# Editing a nanobody against a Phocaeicola pyocin knob protein

The target is a pyocin knob domain-containing protein from Phocaeicola.

Target sequence: MGCCNTNKFRQAYLALAGLIDFPFKYRDRVDINTDANNLTGSGFYAVYCWGEDIASKHYPIELGHIIVFQDGAGGSVSQLAISDKGTSYTRMRWGLDNWSEWRQLS

Starting nanobody (both chains are numbered sequentially): EVQLVESGGGLVQTGDSLRLSCAASGSTFILDIMAWFRQAPGKQRELVARVNDEGQINYADFAKVRFTISRDTAKQTVYLQMSSLRPEDTAVYYCAVALRLRRYWGQGTQVTVSS

This is the structural model for those sequences.
């Protein structure tokens, strides 16, 4: 039993799914008082380190977001940073404190 | 949309105090950051101090002792109290704010400290 409104129903579903489909958790707003090496919970962080010496705290951006993926407690951590200017950076940690350098992707 | 009006700059002598003010208008939302930057001739613009919407403050090292930032959230106004001014503090001082990661700058106010 087909329905002539299948496309409308699908479009409504996709719009609703986009509104409520948040696959990762907003963790916190952070600034220079929190070292980027400590941002290890899966989810994302809003970065407000405007005008600071961000390298000393391991940030690749002053304003924007860092998105974090991990593979379990004590496992590896991936960080993706996206600046308010559209530049992006990635790095990984292995073990407790073995971080790669930030690599600019764009 | 956000407009910034700076005031309080001028010519002063070594040891004097000045208070800079910056009023933000054009937004009903509380600004995420209100800050002061400065730029001396031939130098890069540098942070002096900033305060966020939770009242947390950060100072540049040169400002920690002699300068005080404060914020009146109801007036959307940020202040910079500068004490014991030195010729090295001569610069254009810029009010700056951030709202939802968008940056806004004032036109700057000149501070000149004579010896």
């Amino acid at each position: 039993m087909g329905c002539c409104n299948t496309n409308k129903f699908r479009q409504a579903y996709l719009a609703l799914a986009g509104l409520i489909d948040f696959p990762f958790k907003y963790r916190d707003r952070v600034d220079i008082n929190t070292d980027a090496n400590n941002l290890t919970g899966s989810g994302f962080y809003a970065v407000y380190c405007w005008g600071e010496d961000i390298a000393s705290k391991h940030y690749p951006i002053e304003l924007g977001h860092i998105i974090v993926f991990q593979d379990g407690a004590g496992g590896s951590v991936s960080q993706l940073a996206i600046s308010d200017k559209g530049t992006s950076y990635t790095r990984m940690r292995w073990g407790l404190d073995n971080w790669s350098e930030w690599r600019q992707l764009s | 949309e956000v407009q910034l009006v700076e005031s309080g700059g001028g010519l002063v002598q070594t040891g004097d105090s000045l208070r800079l003010s910056c009023a933000a208008s054009g937004s009903t939302f509380i600004l995420d950051i209100m800050a002061w930057f400065r730029q001396a001739p031939g130098k890069q613009r540098e942070l002096v101090a900033r305060v966020n919407d939770e009242g947390q403050i950060n100072y540049a090292d040169f400002a920690k002792v002699r300068f005080t930032i404060s914020r009146d959230t109801a007036k959307q106004t940020v202040y910079l109290q500068m004490s014991s001014l030195r010729p090295e503090d001569t610069a254009v001082y810029y009010c700056a704010v951030a709202l939802r990661l968008r940056r806004y700058w004032g036109q700057g106010t000149q501070v000149t400290v004579s010896s």

All structures and effects of edits described here come from computational prediction, not measurement.

## Step 1: E54D and L101M

Together, E54D and L101M likely make the nanobody a tighter binder than the starting design. In CDR3, L101 rests on target Y48, L63 and G64. The longer, flexible methionine keeps these contacts and also reaches A46 and H65 on the same strands.

In CDR2, shortening E54 gives up its salt bridge to target R29, while binder Q56 gains a hydrogen bond to target D31. Fuller coverage of the strands is a plausible explanation, though neither edit is tested alone. The pair becomes the incumbent.

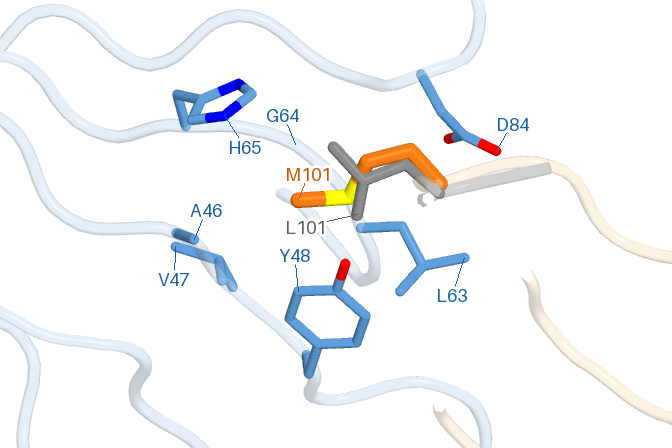
L101M, with the old side chain in gray, the new one in orange and target residues, including A46, Y48, L63, G64 and H65, in blue. The close-ups each come from a single predicted structure, whose polar contacts are dashed; the text goes by what most predictions agree on, which may be fewer bonds.

## Step 2: V97L and A98L

With V97L and A98L in CDR3, predicted binding is about level with the incumbent. Position 97 only grazes target W50 either way. A98 lies against W50, and leucine extends that contact to target Y48 and L63. However, binder D32 loses its hydrogen bond to Y48, I33 comes off that ring, and M101 leaves target A46. The extra bulk seems to trade one set of contacts for another, and the incumbent stays.

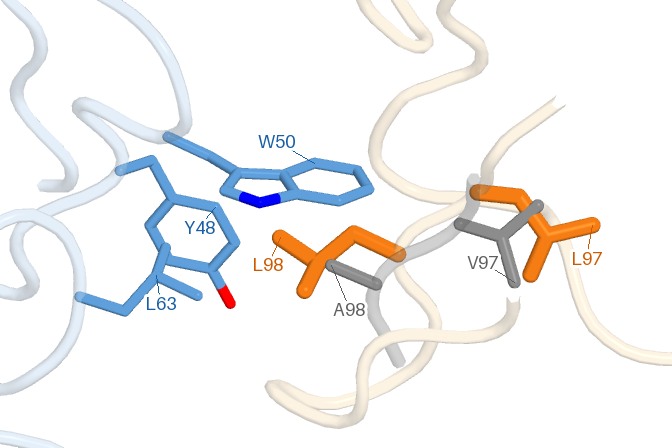
A98L and V97L beside target Y48, W50 and L63.

## Step 3: R103K

According to the model, R103K probably lowers affinity. This CDR3 arginine lies against target W50 and L63 and forms salt bridges with E62 and D84, despite the nearby positive charge of K85. Lysine keeps the charge, yet the complex cannot be modelled reliably. I infer that the broad, flat guanidinium matters for engaging both acids beside a hydrophobic surface. R103 stays.

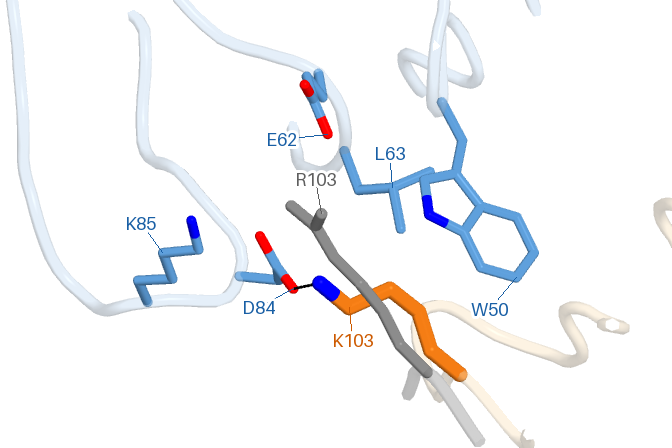
R103K with target W50, E62, L63, D84 and K85.

## Step 4: Q56N and V97Y

Q56N and V97Y go in together, and predicted affinity falls steeply. No trustworthy binding arrangement emerges. In CDR2, the shorter asparagine may not reach target D31 as Q56 does, while a tyrosine at 97, which scarcely meets the target, could disturb the base of CDR3. Either might be responsible, and both are discarded.

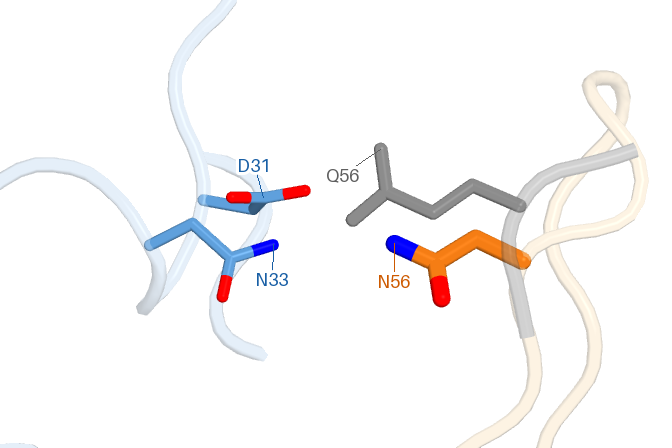
Q56N near target D31 and N33.

## Step 5: A98P

The A98P variant is expected to lose much of its affinity. The contact between A98 and target W50 gives way to an uncertain placement of the whole nanobody. Since leucine is accommodated here in step 2, size is an unlikely cause. Proline removes a backbone NH and restricts the chain, which may misshape CDR3. Alanine is kept.

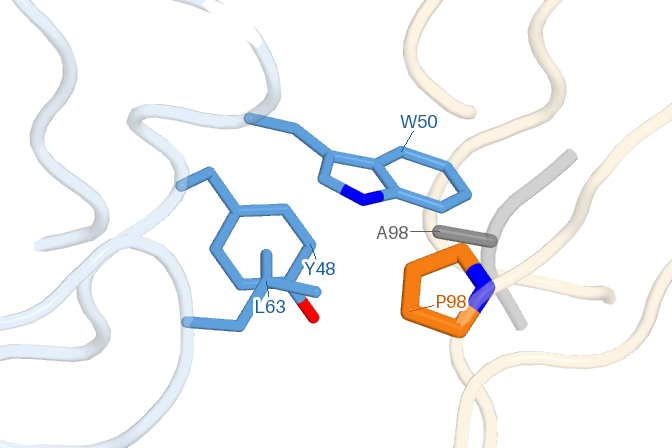
A98P beside target Y48, W50 and L63.

## Step 6: Y104D

Y104D likely makes a much looser binder than the incumbent. This CDR3 tyrosine only brushes target W50, so direct contacts do not explain why the aspartate variant has no convincing docked structure. The ring may support the loop that presents binder R103. The edit is dropped.

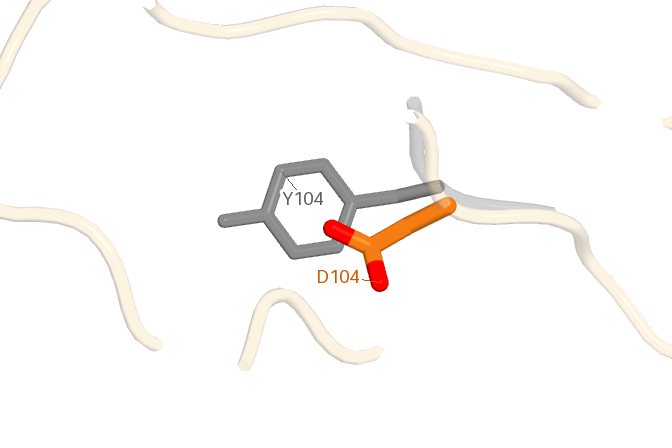
Y104D, with no target residue close enough to draw.

## Step 7: N52Q and Q56H

For N52Q with Q56H, both in CDR2, the prediction is weaker binding. N52 skims target R29 and D31, and glutamine adds only a glancing contact with Y48. Histidine at 56 swaps the hydrogen bond to target D31 for one to N33. These modest shifts do not clearly account for the loss, and the incumbent stands.

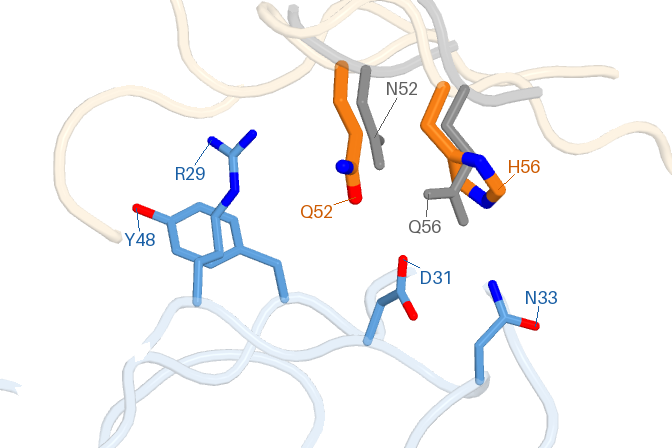
Q56H and N52Q with target R29, D31, N33 and Y48.

## Step 8: N52D and R103E

In the model, N52D and R103E together probably reduce affinity. D52 gains a salt bridge to target R29 but sits near the like charge of D31, and binder D32 loses its own bridge to R29. E103 still lies on target W50 and L63 and now pairs with K85, but it forfeits the bridges to E62 and D84 and faces D84 with the same charge. Each new ion pair seems to cost an existing one, and neither edit is kept.

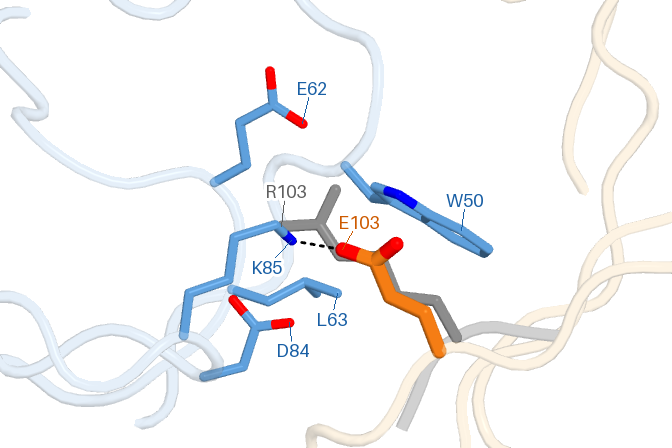
R103E among target W50, E62, L63, D84 and K85.

## Step 9: A96I

A96I is introduced at the start of CDR3, and computed affinity drops sharply. A96 sits against target W50, as do the framework residues F37 and W105. With isoleucine, the model cannot settle on a complex. The branched side chain probably takes space that the target's indole needs, so alanine remains.

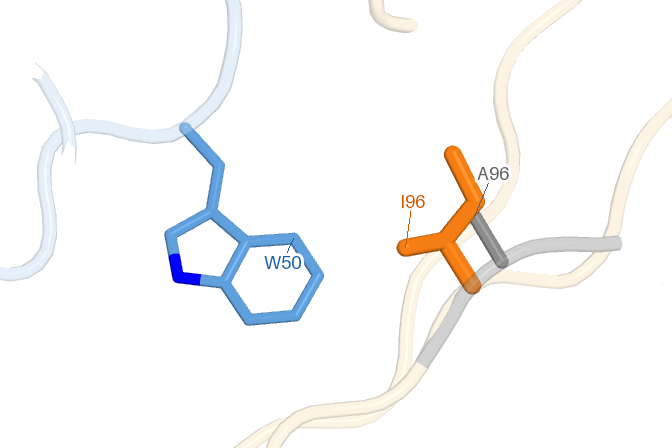
A96I next to target W50.

## Step 10: N58R

The N58R variant is predicted to gain affinity. In CDR2, N58 hardly reaches target N33 and E52. Arginine spans the gap, forming salt bridges with target D31 and E52, hydrogen bonding to N33 and lying against I32 and E52. Binder Q56 loses its hydrogen bond to D31, but a long cation between acidic loops appears to more than compensate. This is the new incumbent.

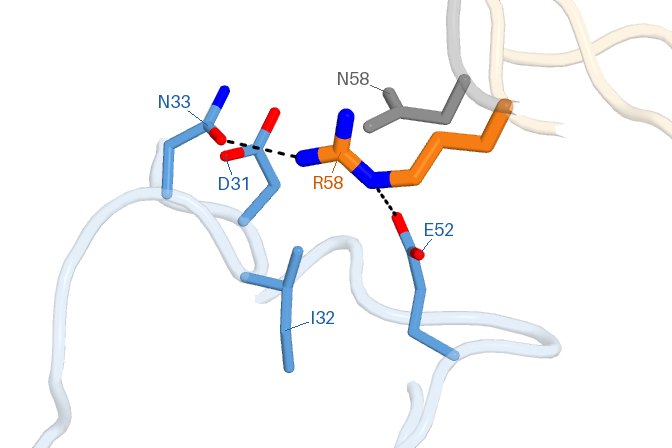
N58R with target D31, I32, N33 and E52.

## Step 11: D53P and Q56E

D53P and Q56E likely make a far tighter binder than the incumbent. Proline replaces the salt bridge from D53 to target R29 with packing against that arginine. Q56 has become marginal, whereas E56 hydrogen bonds to target N33, although it is close to the like charge of D31.

R29 also gains a backbone hydrogen bond with binder D32 and a hydrogen bond with N52, while coming near the positive binder R50. Proline may stiffen CDR2 in a shape that seats R29 well, but the two edits cannot be separated. Both are carried forward.

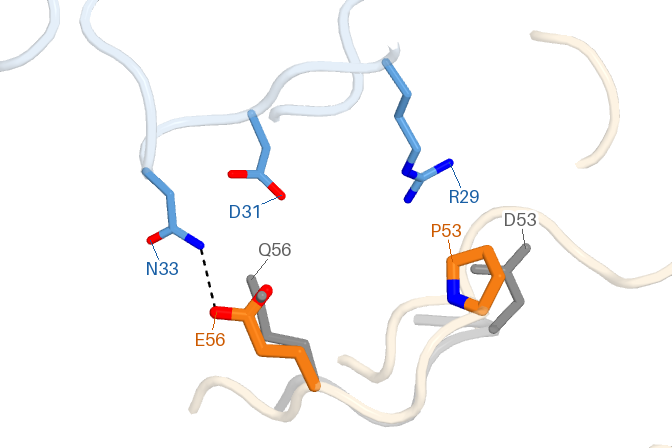
Q56E and D53P with target R29, D31 and N33.

## Step 12: I57T

With I57T, modelled binding is on a par with the incumbent. Neither side chain makes a persistent contact with the target, and threonine keeps the beta branching of isoleucine, which may be why this CDR2 position tolerates it. The incumbent is unchanged.

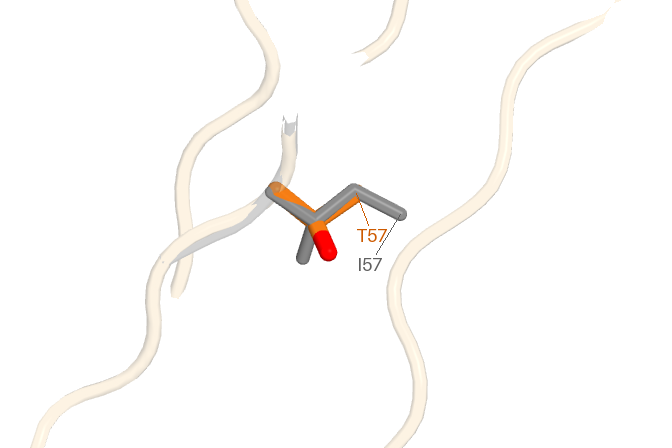
I57T, with no target residue within drawing range.

## Step 13: E56M and V97G

According to the model, E56M with V97G probably lowers affinity a great deal. Methionine gives up the hydrogen bond to target N33 and finds no stable partner. Glycine still just grazes target W50 but may loosen CDR3. Binder P53 now meets target Y48, while D32 in CDR1 loses its polar links to R29 and Y48. The damage thus extends beyond the edited sites, and both edits are rejected.

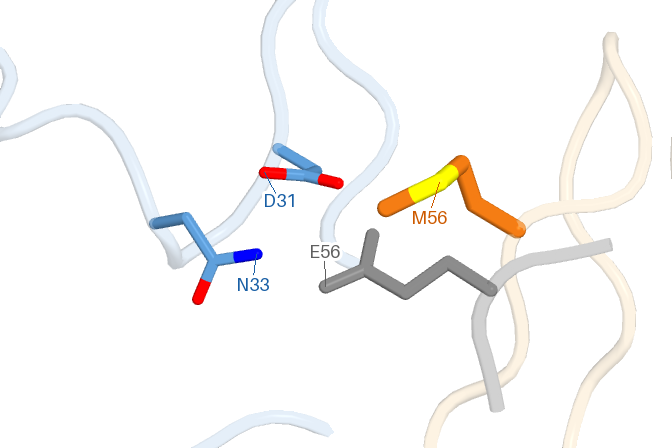
E56M near target D31 and N33.

## Step 14: D32G and R103K

D32G and R103K are made together, and expected affinity falls heavily. No dependable complex is found. Glycine removes the side chain that pairs with target R29 and both hydrogen bonds to and rests on Y48. R103K is already unfavorable alone in step 3. The larger loss here suggests a contribution from D32G, though the background has changed. Neither is retained.

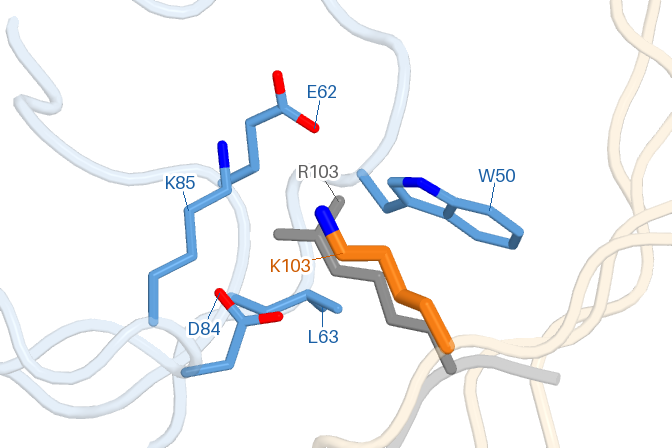
R103K with target W50, E62, L63, D84 and K85.

## Step 15: M101Y

The M101Y variant is predicted to lose a large part of its affinity. Tyrosine leaves the strand surface that methionine covers, from target A46 and Y48 to H65, and lies against D84 instead. The interface shifts: binder A35 meets target W50, N52 and P53 meet Y48, and D32 loses its polar bonds to R29 and Y48. A rigid ring apparently cannot fit where leucine and methionine do. M101 stays.

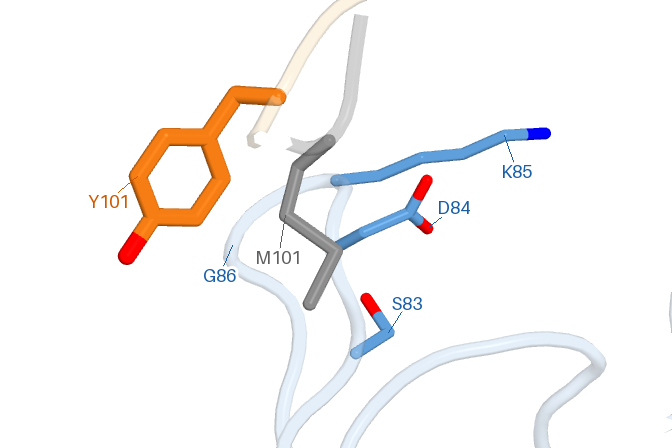
M101Y, with the old binder laid onto the new pose, near target S83, D84, K85 and G86.

## Step 16: M34S

M34S likely makes the nanobody a much looser binder. Neither residue at this CDR1 position has a lasting target contact, yet target R29 loses its backbone hydrogen bond with binder D32 and its hydrogen bond with N52, and moves away from R50. Position 34 usually points into a nanobody's core, so a small polar residue may undermine the loops. Methionine is kept.

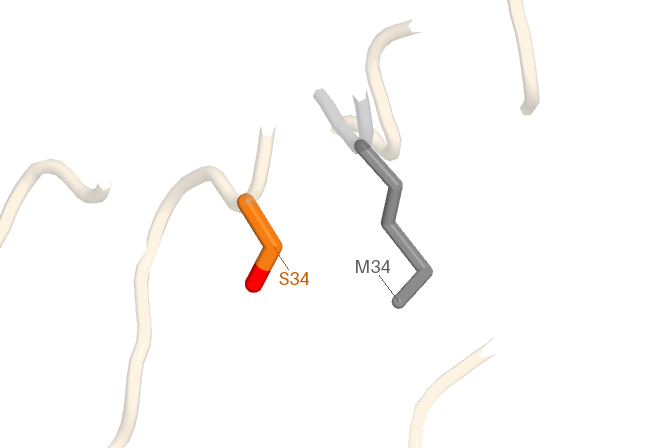
M34S, with no target residue near enough to show.

## Step 17: D32A and R103L

For D32A with R103L, the prediction is far weaker binding. Alanine cannot reproduce the aspartate's side-chain bonds to target R29 and Y48. Leucine might still cover target W50 and L63, but it has no charge for E62 and D84. The model gives no reliable complex in which to apportion the loss, and the incumbent stands.

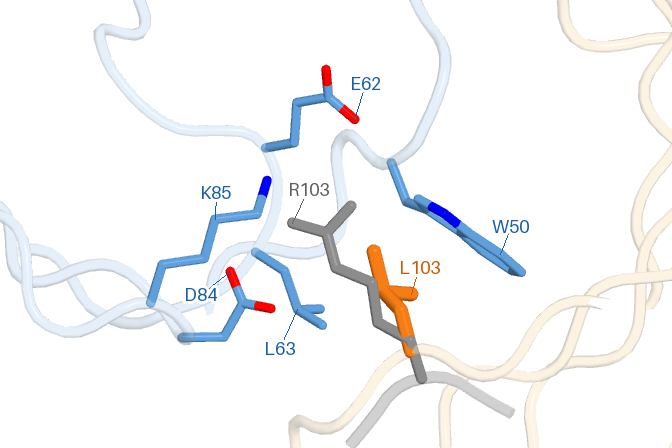
R103L among target W50, E62, L63, D84 and K85.

## Step 18: R58N

In the model, reverting with R58N probably cuts affinity severely. The salt bridges to target D31 and E52 disappear, leaving only faint contacts with them and N33. Binder P53 shifts onto target Y48, and D32 again loses its polar bonds to R29 and Y48. R58 therefore seems to help hold the whole interface in register, and it stays.

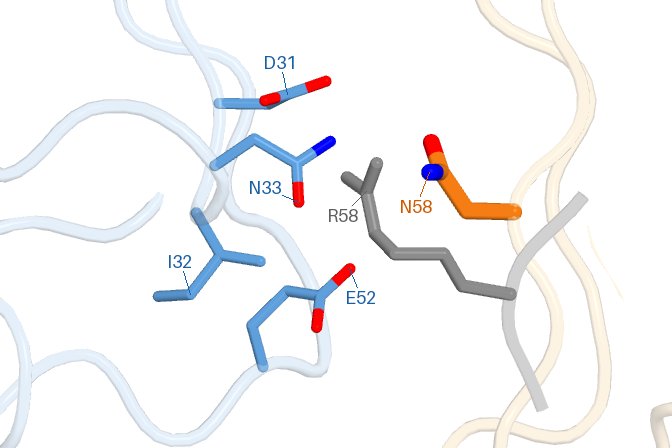
R58N with target D31, I32, N33 and E52.

## What this target wants from a binder

The best design is the incumbent from step 11, carrying D53P, E54D, Q56E, N58R and L101M. Its interface is modelled with confidence, and its predicted binding is far stronger than that of the start.

Final sequence: EVQLVESGGGLVQTGDSLRLSCAASGSTFILDIMAWFRQAPGKQRELVARVNPDGEIRYADFAKVRFTISRDTAKQTVYLQMSSLRPEDTAVYYCAVALRMRRYWGQGTQVTVSS

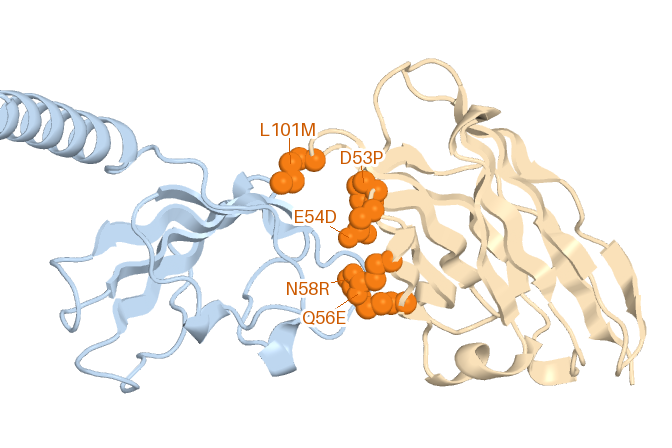
The final complex, with the target in pale blue, the binder in pale orange and the side chains that differ from the start as orange spheres.

The predictions favor a close hydrophobic fit around target W50, supplied by binder I33, F37, A96, A98 and W105, with L47 against the adjacent target G51. Position 96 appears to need a small side chain, while 98 accepts leucine without benefit. At 101, flexible methionine suits the strands around target Y48 and L63.

Around this center, the predictions favor arginine at 58 for target D31 and E52, and at 103 for E62 and D84. Binder R50 also pairs with E52 and hydrogen bonds to the target backbone. Target R29 is held by binder D32, N52 and P53, with E56 reaching target N33 nearby, although the evidence for these positions comes from paired edits.

The model argues against bulk at 96, proline at 98, tyrosine at 101 and replacing either R58 or R103, even with lysine in the latter case. It also disfavors small polar replacements for M34 and Y104, which hardly meet the target but seem to support the loops that do.